The target was reactive intermediate/imine deaminase, with this sequence: MKSIINTDKAPQPIGPYSQGIVADGGKLIFTAGQVGVNPATGDFVAGGIKEQVQQALENLKAVLEAGGGSLADVVKTTVFLKDLNDFAALNEVFALYFTQRQPARSAIQAARLPKDALVEIEAIAVV

The starting binder was an antibody Fv: VH: QITLKESGPTLVKPTQTLTLTCTFSGFDLETDVLNFSWIRQPPGKALEWLALIADFQEPQNNPSLKSRLTVTKDTSKNQVVLTMTNMDPVDTATYYCARLILKDSKAYWGQGTLVTVSS VL: DIQMTQSPSSLSTSVGDRVTITCRASQGVSKHVAWYQQKPGKAPKLLIYEASRLASGVASRFSGSGSGTDFTFTISSLQPEDVATYFCQQLSELPTTFGQGTKLEIK

In silico complex, binder last:
């Protein structure tokens, strides 16, 4: 079971994430980082940052489901961006996938991602 | 810019091993993701995916043919190679290599090579 | 494996007519469907990807729609050069699978 942390003693979130999550018991699922690659083609999806974020989240969903969880069980995400100017686009897609009790999140610009991916995302979930 | 060309025998006897080579050009190994699929089409029938070789995952073979297929790459020669063992007349088909990339709103297919399996 | 079932299997119609071809997936594939044109002796040509996006260099008379399991491909005004076989492909999971095709002719 997860619960949202919100305190006025720290800055309020500016996007679709929580300041923190308390997870109480259960099985932990840790994913590897996922890039915006469609496993049926083996390549980055067409389009840009929004499409790659969407595909990366679909890949995370598939991994979580194989481990007995779902995106609803995610308590923490870590996002590596090629260009932090893509933050607004990242938030737009995250809001579609994390609609309630949103995970805690870190998002940073990486020096370089594999094959110049636009995004890489990893997740921790508690079932 | 990216081109694909299949090469190999056009006639194979039953039980023999087929080796097909896909030679590619216009591919930038630093920025382009390696991803090639082998796909075949029996005369008058639907396309059938055979295998994928790509940078972000281990090679994957169609489970219905898994033990018969091997896909390898030689990036120094710009080649991907399909090996298919124990050929049978039902394997008669046009064999394509393809790059099913939608990144630039395009897919890339070789011209195909017809492989006939008969005595 | 996800089965892609096309309808109709063949279609004969007139130049200028609207053509509609459907494809049904046996399981949900989100929007991960492509449509191809194939002429005899030629490799498939991508027309539509992600259910509704027009591939580069493809005429605007071609369009696609759908999500989940039901997908539609449309030619708004049939041209003589559109005589070909058309088929769908799901790109949601491996093995990626193809419809059996719809042969389009002009009567």
């Amino acid at each position: 079971m997860k619960s949202i942390i919100n305190t006025d003693k720290a800055p309020q979130p500016i996007g679709p994430y929580s300041q923190g999550i308390v997870a109480d018991g259960g099985k932990l699922i840790f994913t590897a980082g996922q890039v915006g690659v469609n496993p049926a083609t083996g390549d980055f999806v067409a389009g840009g940052i929004k499409e790659q974020v969407q595909q990366a989240l679909e890949n995370l969903k598939a991994v979580l489901e194989a481990g007995g969880g779902s995106l609803a069980d995610v308590v923490k995400t870590t996002v590596f961006l090629k260009d932090l100017n893509d933050f607004a686009a990242l938030n737009e897609v995250f809001a579609l996938y994390f609609t309630q009790r949103q995970p805690a999140r870190s998002a940073i610009q990486a020096a370089r991602l594999p094959k110049d991916a636009l995004v890489e995302i990893e997740a921790i979930a508690v079932v | 810019q990216i081109t694909l060309k299949e090469s190999g025998p056009t006639l194979v006897k039953p039980t023999q091993t087929l080796t097909l080579t896909c030679t590619f050009s216009g591919f930038d190994l630093e920025t382009d993701v390696l991803n090639f699929s082998w796909i075949r089409q029996p005369p008058g029938k639907a396309l059938e995916w055979l295998a994928l070789i790509a940078d972000f995952q281990e090679p994957q073979n169609n489970p219905s043919l898994k033990s018969r297929l091997t896909v390898t790459k030689d990036t120094s020669k710009n080649q991907v190679v399909l090996t298919m063992t124990n050929m049978d007349p039902v394997d008669t088909a046009t064999y394509y290599c393809a790059r099913l990339i939608l990144k630039d709103s395009k897919a890339y297919w070789g011209q195909g090579t017809l492989v006939t399996v008969s005595s | 494996d996800i089965q892609m079932t096309q309808s109709p299997s063949s279609l004969s119609t007139s130049v200028g007519d609207r053509v509609t071809i459907t494809c049904r997936a046996s399981q949900g594939v989100s929007k991960h469907v492509a449509w191809y044109q194939q002429k005899p002796g030629k490799a498939p040509k991508l027309l539509i990807y992600e259910a509704s996006r027009l591939a580069s260099g493809v005429a605007s008379r071609f369009s696609g729609s759908g999500s989940g399991t039901d997908f539609t491909f449309t030619i708004s005004s049939l041209q003589p050069e559109d005589v070909a076989t058309y088929f769908c492909q799901q790109l949601s999971e491996l093995p990626t699978t193809f419809g059996q095709g719809t042969k389009l002719e002009i009567k």

The site centred on a target loop running from Val35 to Gly47, flanked by a second loop bearing Arg112, Pro114, Lys115 and Asp116, and by the helical residues Glu51 and Gln55. Numbering is sequential along each chain and follows no antibody scheme. All structures and outcomes here were computed, and only experiments could confirm them. Each mutant was built on, and compared with, the best design so far, called the template.

The first swap was VL leucine 94 to methionine, in CDR-L3, where the leucine rested against target Ala40. The mutant ranked far lower. It could not be placed reliably on the target, so no contacts explained the drop, though a branched side chain may have suited this spot better than a long, flexible one.

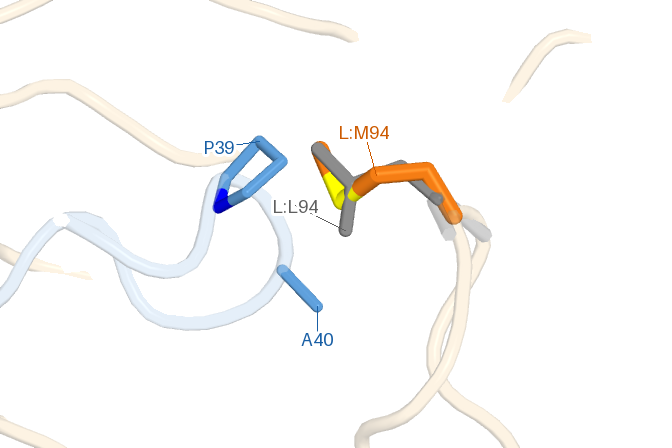
VL leucine 94 to methionine, with the old side chain in gray, the new one in orange, and target Pro39 and Ala40 in blue. The close-ups each come from a single predicted structure, whose polar contacts are dashed; only those that persist from model to model count as bonds in the text.

In CDR-H2, VH leucine 52 to tyrosine replaced a side chain that lay against target Thr41. By the score this was far inferior to the starting design, and the modelled complex was uncertain. The ring may have been too large for the space.

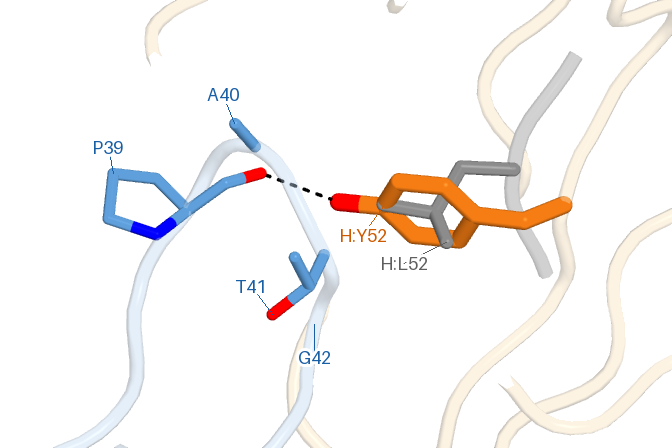
VH leucine 52 to tyrosine, beside target Pro39, Ala40, Thr41 and Gly42.

VH leucine 100 to tryptophan enlarged a CDR-H3 residue that only grazed target Thr41. This mutant ranked higher and became the template. The indole packed against Thr41, probably filling space that leucine had left open. Contacts with target Asp43 also shifted: it gained a hydrogen bond from the backbone of VH Leu102, but lost one from VH Asn35, along with its packing against VH Val33 and Ile101.

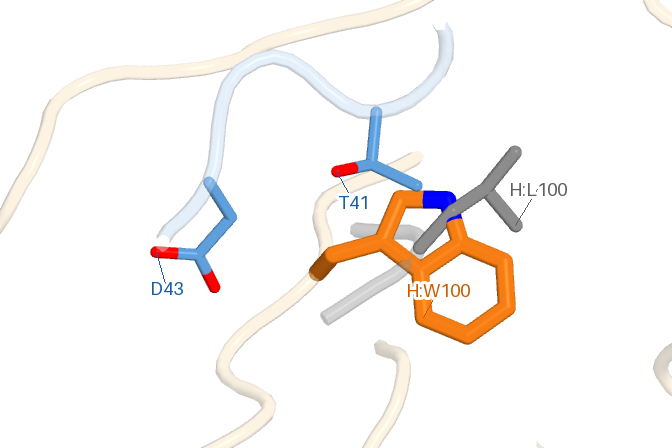
VH leucine 100 to tryptophan, with target Thr41 and Asp43.

Two CDR-H1 swaps came together, VH glutamate 30 to tryptophan and VH valine 33 to tyrosine. The glutamate brushed target Lys115, while the valine sat against target Phe44 and Lys115. The pair was expected to hurt badly. No dependable binding arrangement emerged; crowding by the added rings was plausible, but neither swap could be blamed individually.

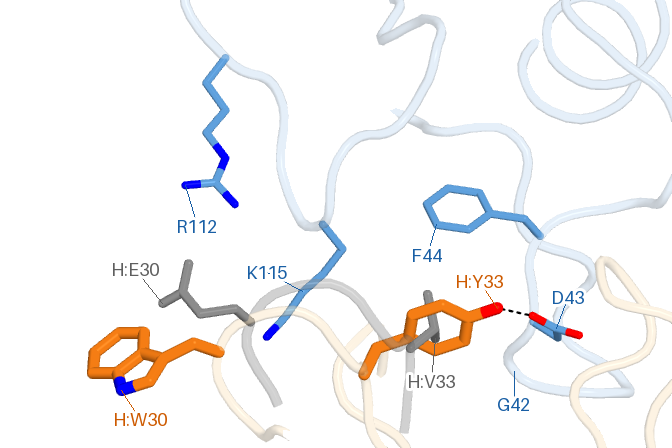
VH glutamate 30 to tryptophan and valine 33 to tyrosine, near target Gly42, Asp43, Phe44, Arg112 and Lys115.

Also in CDR-H1, VH asparagine 35 to arginine altered a residue lying against target Gly42. It ranked far below the template, and its position on the target was unresolved. Although target Asp43 offered an opposite charge nearby, arginine may have lacked room so close to the loop's backbone.

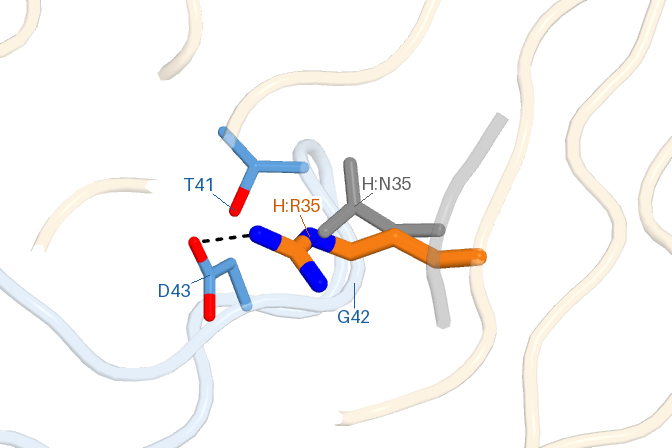
VH asparagine 35 to arginine, with target Thr41, Gly42 and Asp43.

The next mutant combined VH threonine 31 to arginine, in CDR-H1, with VH leucine 52 to aspartate. The threonine scarcely reached target Lys115, and the leucine covered target Thr41. The result was much inferior by the score, with no trustworthy model of the complex. Both replacements of VH Leu52 were consistent with a need for a medium-sized nonpolar side chain, although the arginine could also have been responsible here.

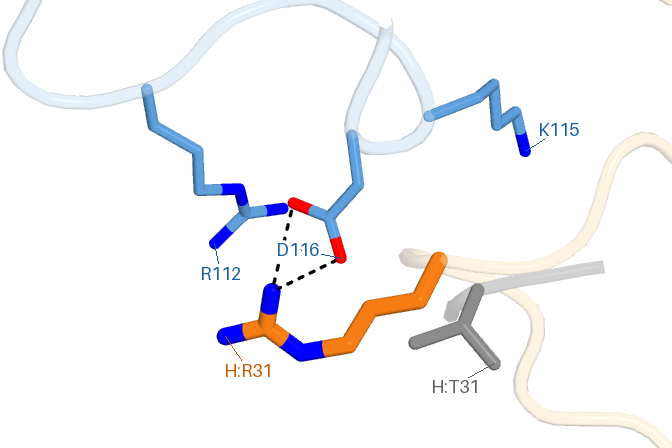
VH threonine 31 to arginine, near target Arg112, Lys115 and Asp116.

VH leucine 102 to threonine changed a CDR-H3 residue that packed against target Ala46 and hydrogen-bonded through its backbone to target Asp43. The swap was expected to help, and it joined VH Trp100 in the template. Threonine kept both contacts, packed against target Phe44, and added hydrogen bonds to Asp43 and the Phe44 backbone. VL Arg53 also settled against Ala46. A small side chain with a hydroxyl probably matched the loop's exposed polar groups better than leucine did.

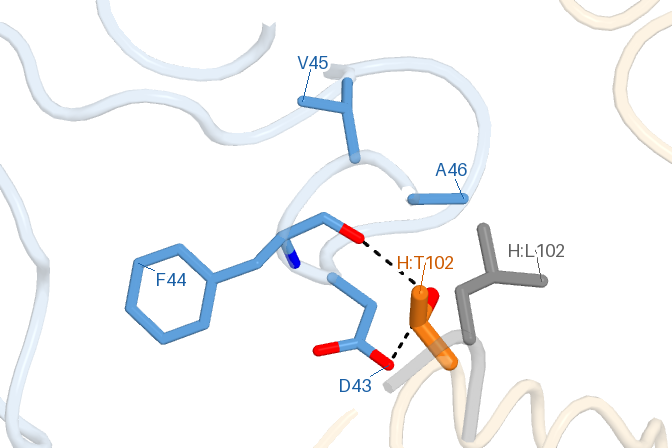
VH leucine 102 to threonine, alongside target Asp43, Phe44, Val45 and Ala46.

In CDR-L1, VL histidine 32 to phenylalanine replaced a ring in only marginal contact with target Asn38 and Gln55. The mutant was superior by the score and was carried forward. Phenylalanine lay against target Val45, plausibly a better partner for a wholly nonpolar ring. VL Glu50 now packed against target Ala46 and hydrogen-bonded to its backbone, while VL Tyr49 lost its contact there. VH Val33 regained target Asp43, and a backbone hydrogen bond from VH Glu30 to target Lys115 disappeared.

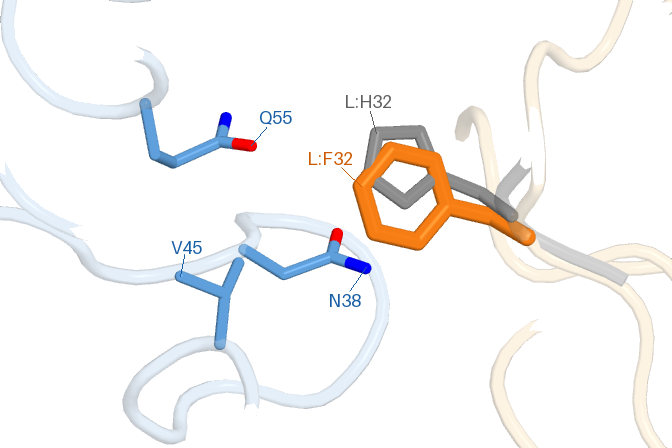
VL histidine 32 to phenylalanine, with target Asn38, Val45 and Gln55.

VH phenylalanine 56 to tyrosine was then paired with VL glutamate 50 to phenylalanine. VH Phe56, in CDR-H2, nestled among target Val35, Val37, Phe44, Pro114 and Lys115, while VL Glu50, in CDR-L2, held target Ala46. Together the swaps ranked far lower. Tyrosine kept most of the packing and hydrogen-bonded to the Pro114 backbone, but VL Phe50 found no stable partner. Packing was also lost between VH Thr102 and Phe44, and between VL Leu91 and target Ala40. The cost could have come from a hydroxyl in a largely nonpolar pocket, from losing the glutamate's hydrogen bond, or from both.

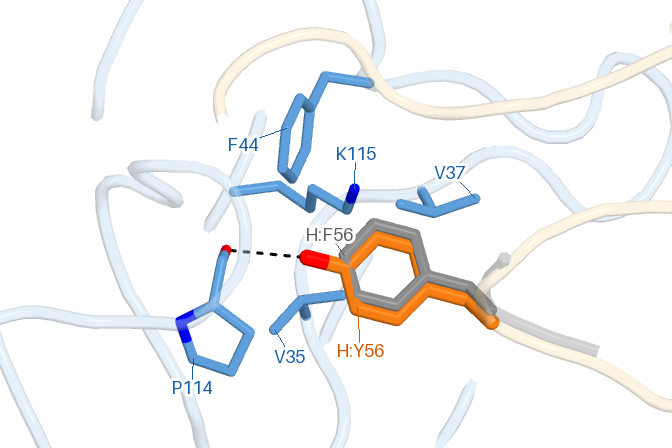
VH phenylalanine 56 to tyrosine, among target Val35, Val37, Phe44, Pro114 and Lys115.

Another mutant carried VL phenylalanine 32 to threonine and VL glutamate 50 to histidine, at positions touching target Val45 and Ala46, respectively. This combination was expected to hurt severely. Threonine merely skimmed target Asn38, and histidine made no lasting contact. Releasing two adjacent target residues likely explained the fall, though the share of each swap was unknown.

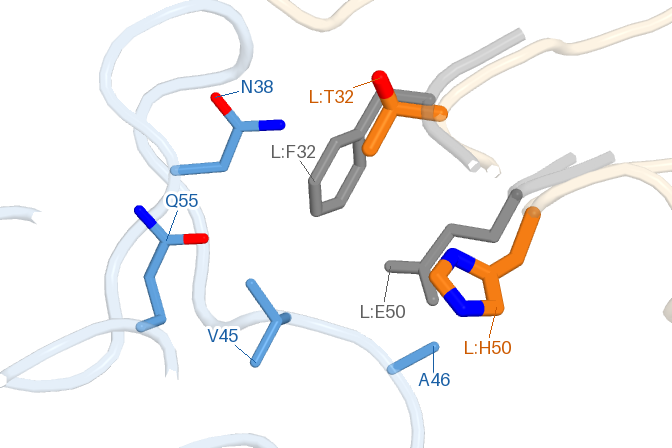
VL phenylalanine 32 to threonine and glutamate 50 to histidine, with target Asn38, Val45, Ala46 and Gln55.

VL serine 92 to tyrosine put a ring at a CDR-L3 position that hardly met target Ala40. The ranking was essentially unchanged, so the template stayed. Tyrosine made only glancing contact with target Asn38 and Ala40, suggesting that its extra bulk lay mostly outside the interface.

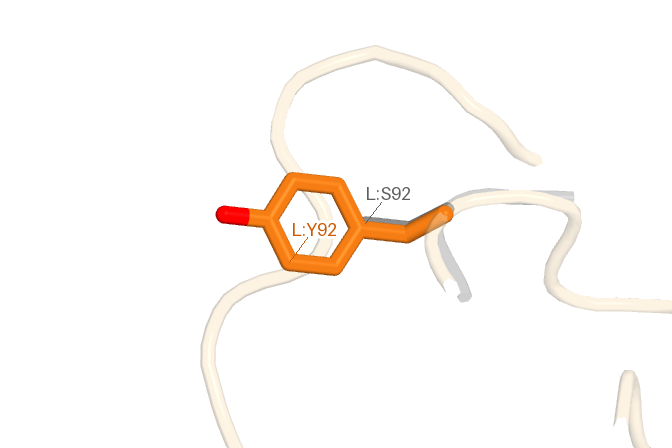
VL serine 92 to tyrosine, with no target residue near enough to be drawn.

Back in CDR-H1, VH leucine 34 to asparagine changed a residue in faint contact with target Gly42. It came out about level with the template and was not kept. Asparagine only brushed target Lys115, so neither side chain seemed to contribute much to the interface.

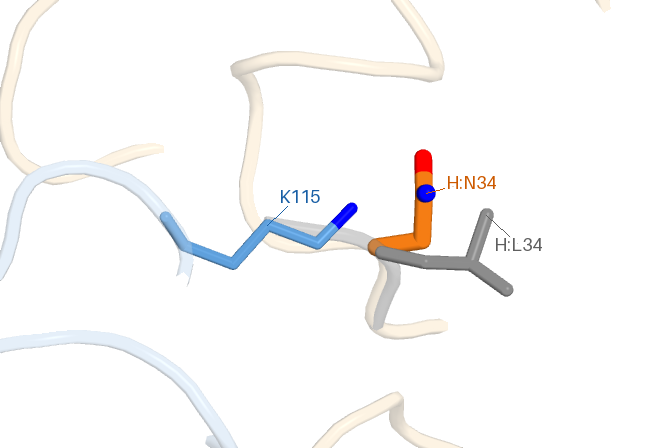
VH leucine 34 to asparagine, with target Lys115.

VH aspartate 32 to tryptophan, in CDR-H1, accompanied a repeat of VH phenylalanine 56 to tyrosine. The aspartate's backbone hydrogen-bonded to target Lys115, and the phenylalanine filled the pocket beside target Phe44. This mutant ranked lower. Tryptophan preserved the backbone bond, while tyrosine again bonded to the target Pro114 backbone but no longer packed against Pro114 or Phe44. VH Thr102 lost its side-chain hydrogen bond to target Asp43. Both mutants containing VH Tyr56 had fallen behind, which cast suspicion on its hydroxyl, but that swap was never tested alone.

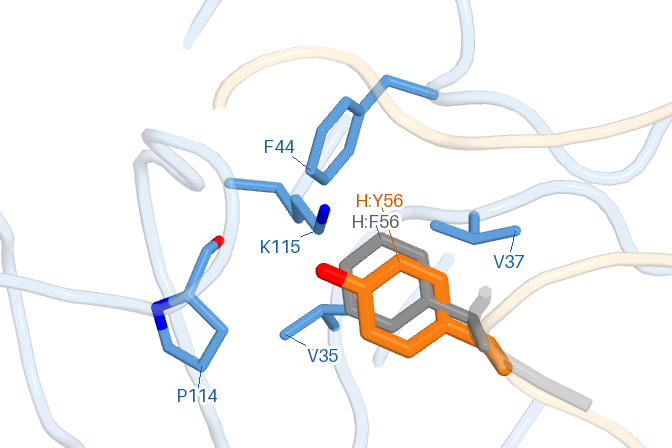
VH phenylalanine 56 to tyrosine, surrounded by target Val35, Val37, Phe44, Pro114 and Lys115.

VH isoleucine 101 to serine, in CDR-H3, was combined with VL glutamate 93 to lysine, in CDR-L3. The old residues lightly touched target Asp43 and Ala40, respectively. By the score the pair was superior, and both swaps entered the template. The new residues were just as peripheral, and VH Thr102 lost its side-chain hydrogen bond to Asp43, so the contacts did not explain the gain. Neither swap could be credited separately.

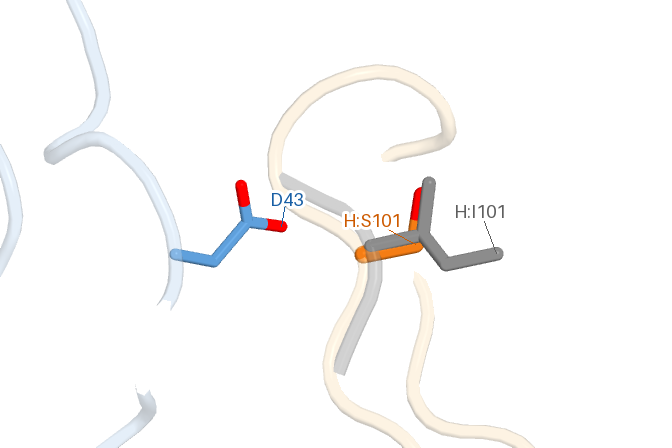
VH isoleucine 101 to serine, next to target Asp43.

That mutant was the best overall and ranked far higher than the start, with a confidently predicted interface. It carried VH Trp100, Ser101 and Thr102, together with VL Phe32 and Lys93: VH: QITLKESGPTLVKPTQTLTLTCTFSGFDLETDVLNFSWIRQPPGKALEWLALIADFQEPQNNPSLKSRLTVTKDTSKNQVVLTMTNMDPVDTATYYCARWSTKDSKAYWGQGTLVTVSS VL: DIQMTQSPSSLSTSVGDRVTITCRASQGVSKFVAWYQQKPGKAPKLLIYEASRLASGVASRFSGSGSGTDFTFTISSLQPEDVATYFCQQLSKLPTTFGQGTKLEIK

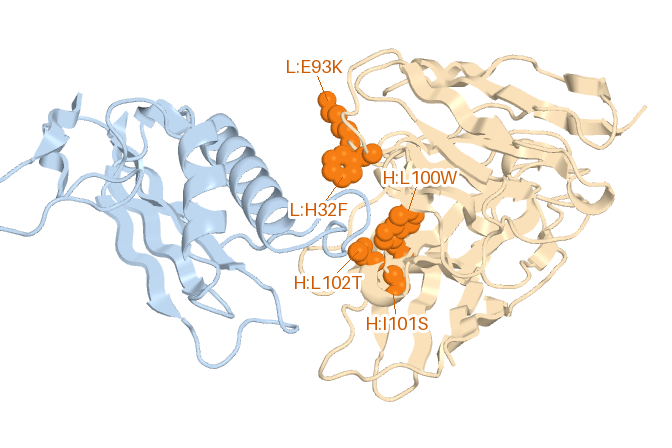
The whole final complex, with the target in pale blue, the binder in pale orange, and side chains that differ from the start as orange spheres.

Overall, the predictions favored a binder that followed the target's Val35 to Gly47 loop closely, covering its nonpolar side chains and hydrogen-bonding to its backbone. Single swaps supported a large aromatic at VH 100 against target Thr41, a small hydroxyl-bearing residue at VH 102 beside the target Phe44 backbone, and a nonpolar ring at VL 32 over target Val45. They also favored keeping VH Asn35, VH Leu52 and VL Leu94 against target Gly42, Thr41 and Ala40, respectively, where longer or bulkier replacements ranked far lower.

Paired swaps argued less firmly for keeping VH Phe56 in the largely nonpolar pocket, a compact VH Val33 beside target Phe44, and VL Glu50 at the target Ala46 backbone. In the final model, target Lys115 was held by a salt bridge from VH Asp55 and by the backbones of VH Leu29 and Asp32, while VH Glu30 paired with target Arg112. Acidic partners thus seemed to suit that basic loop, although no single swap tested this. The changes to avoid, by these predictions, were extra bulk where the fit was already close, loss of the contacts with target Val45 and Ala46, and possibly a hydroxyl on the ring at VH 56.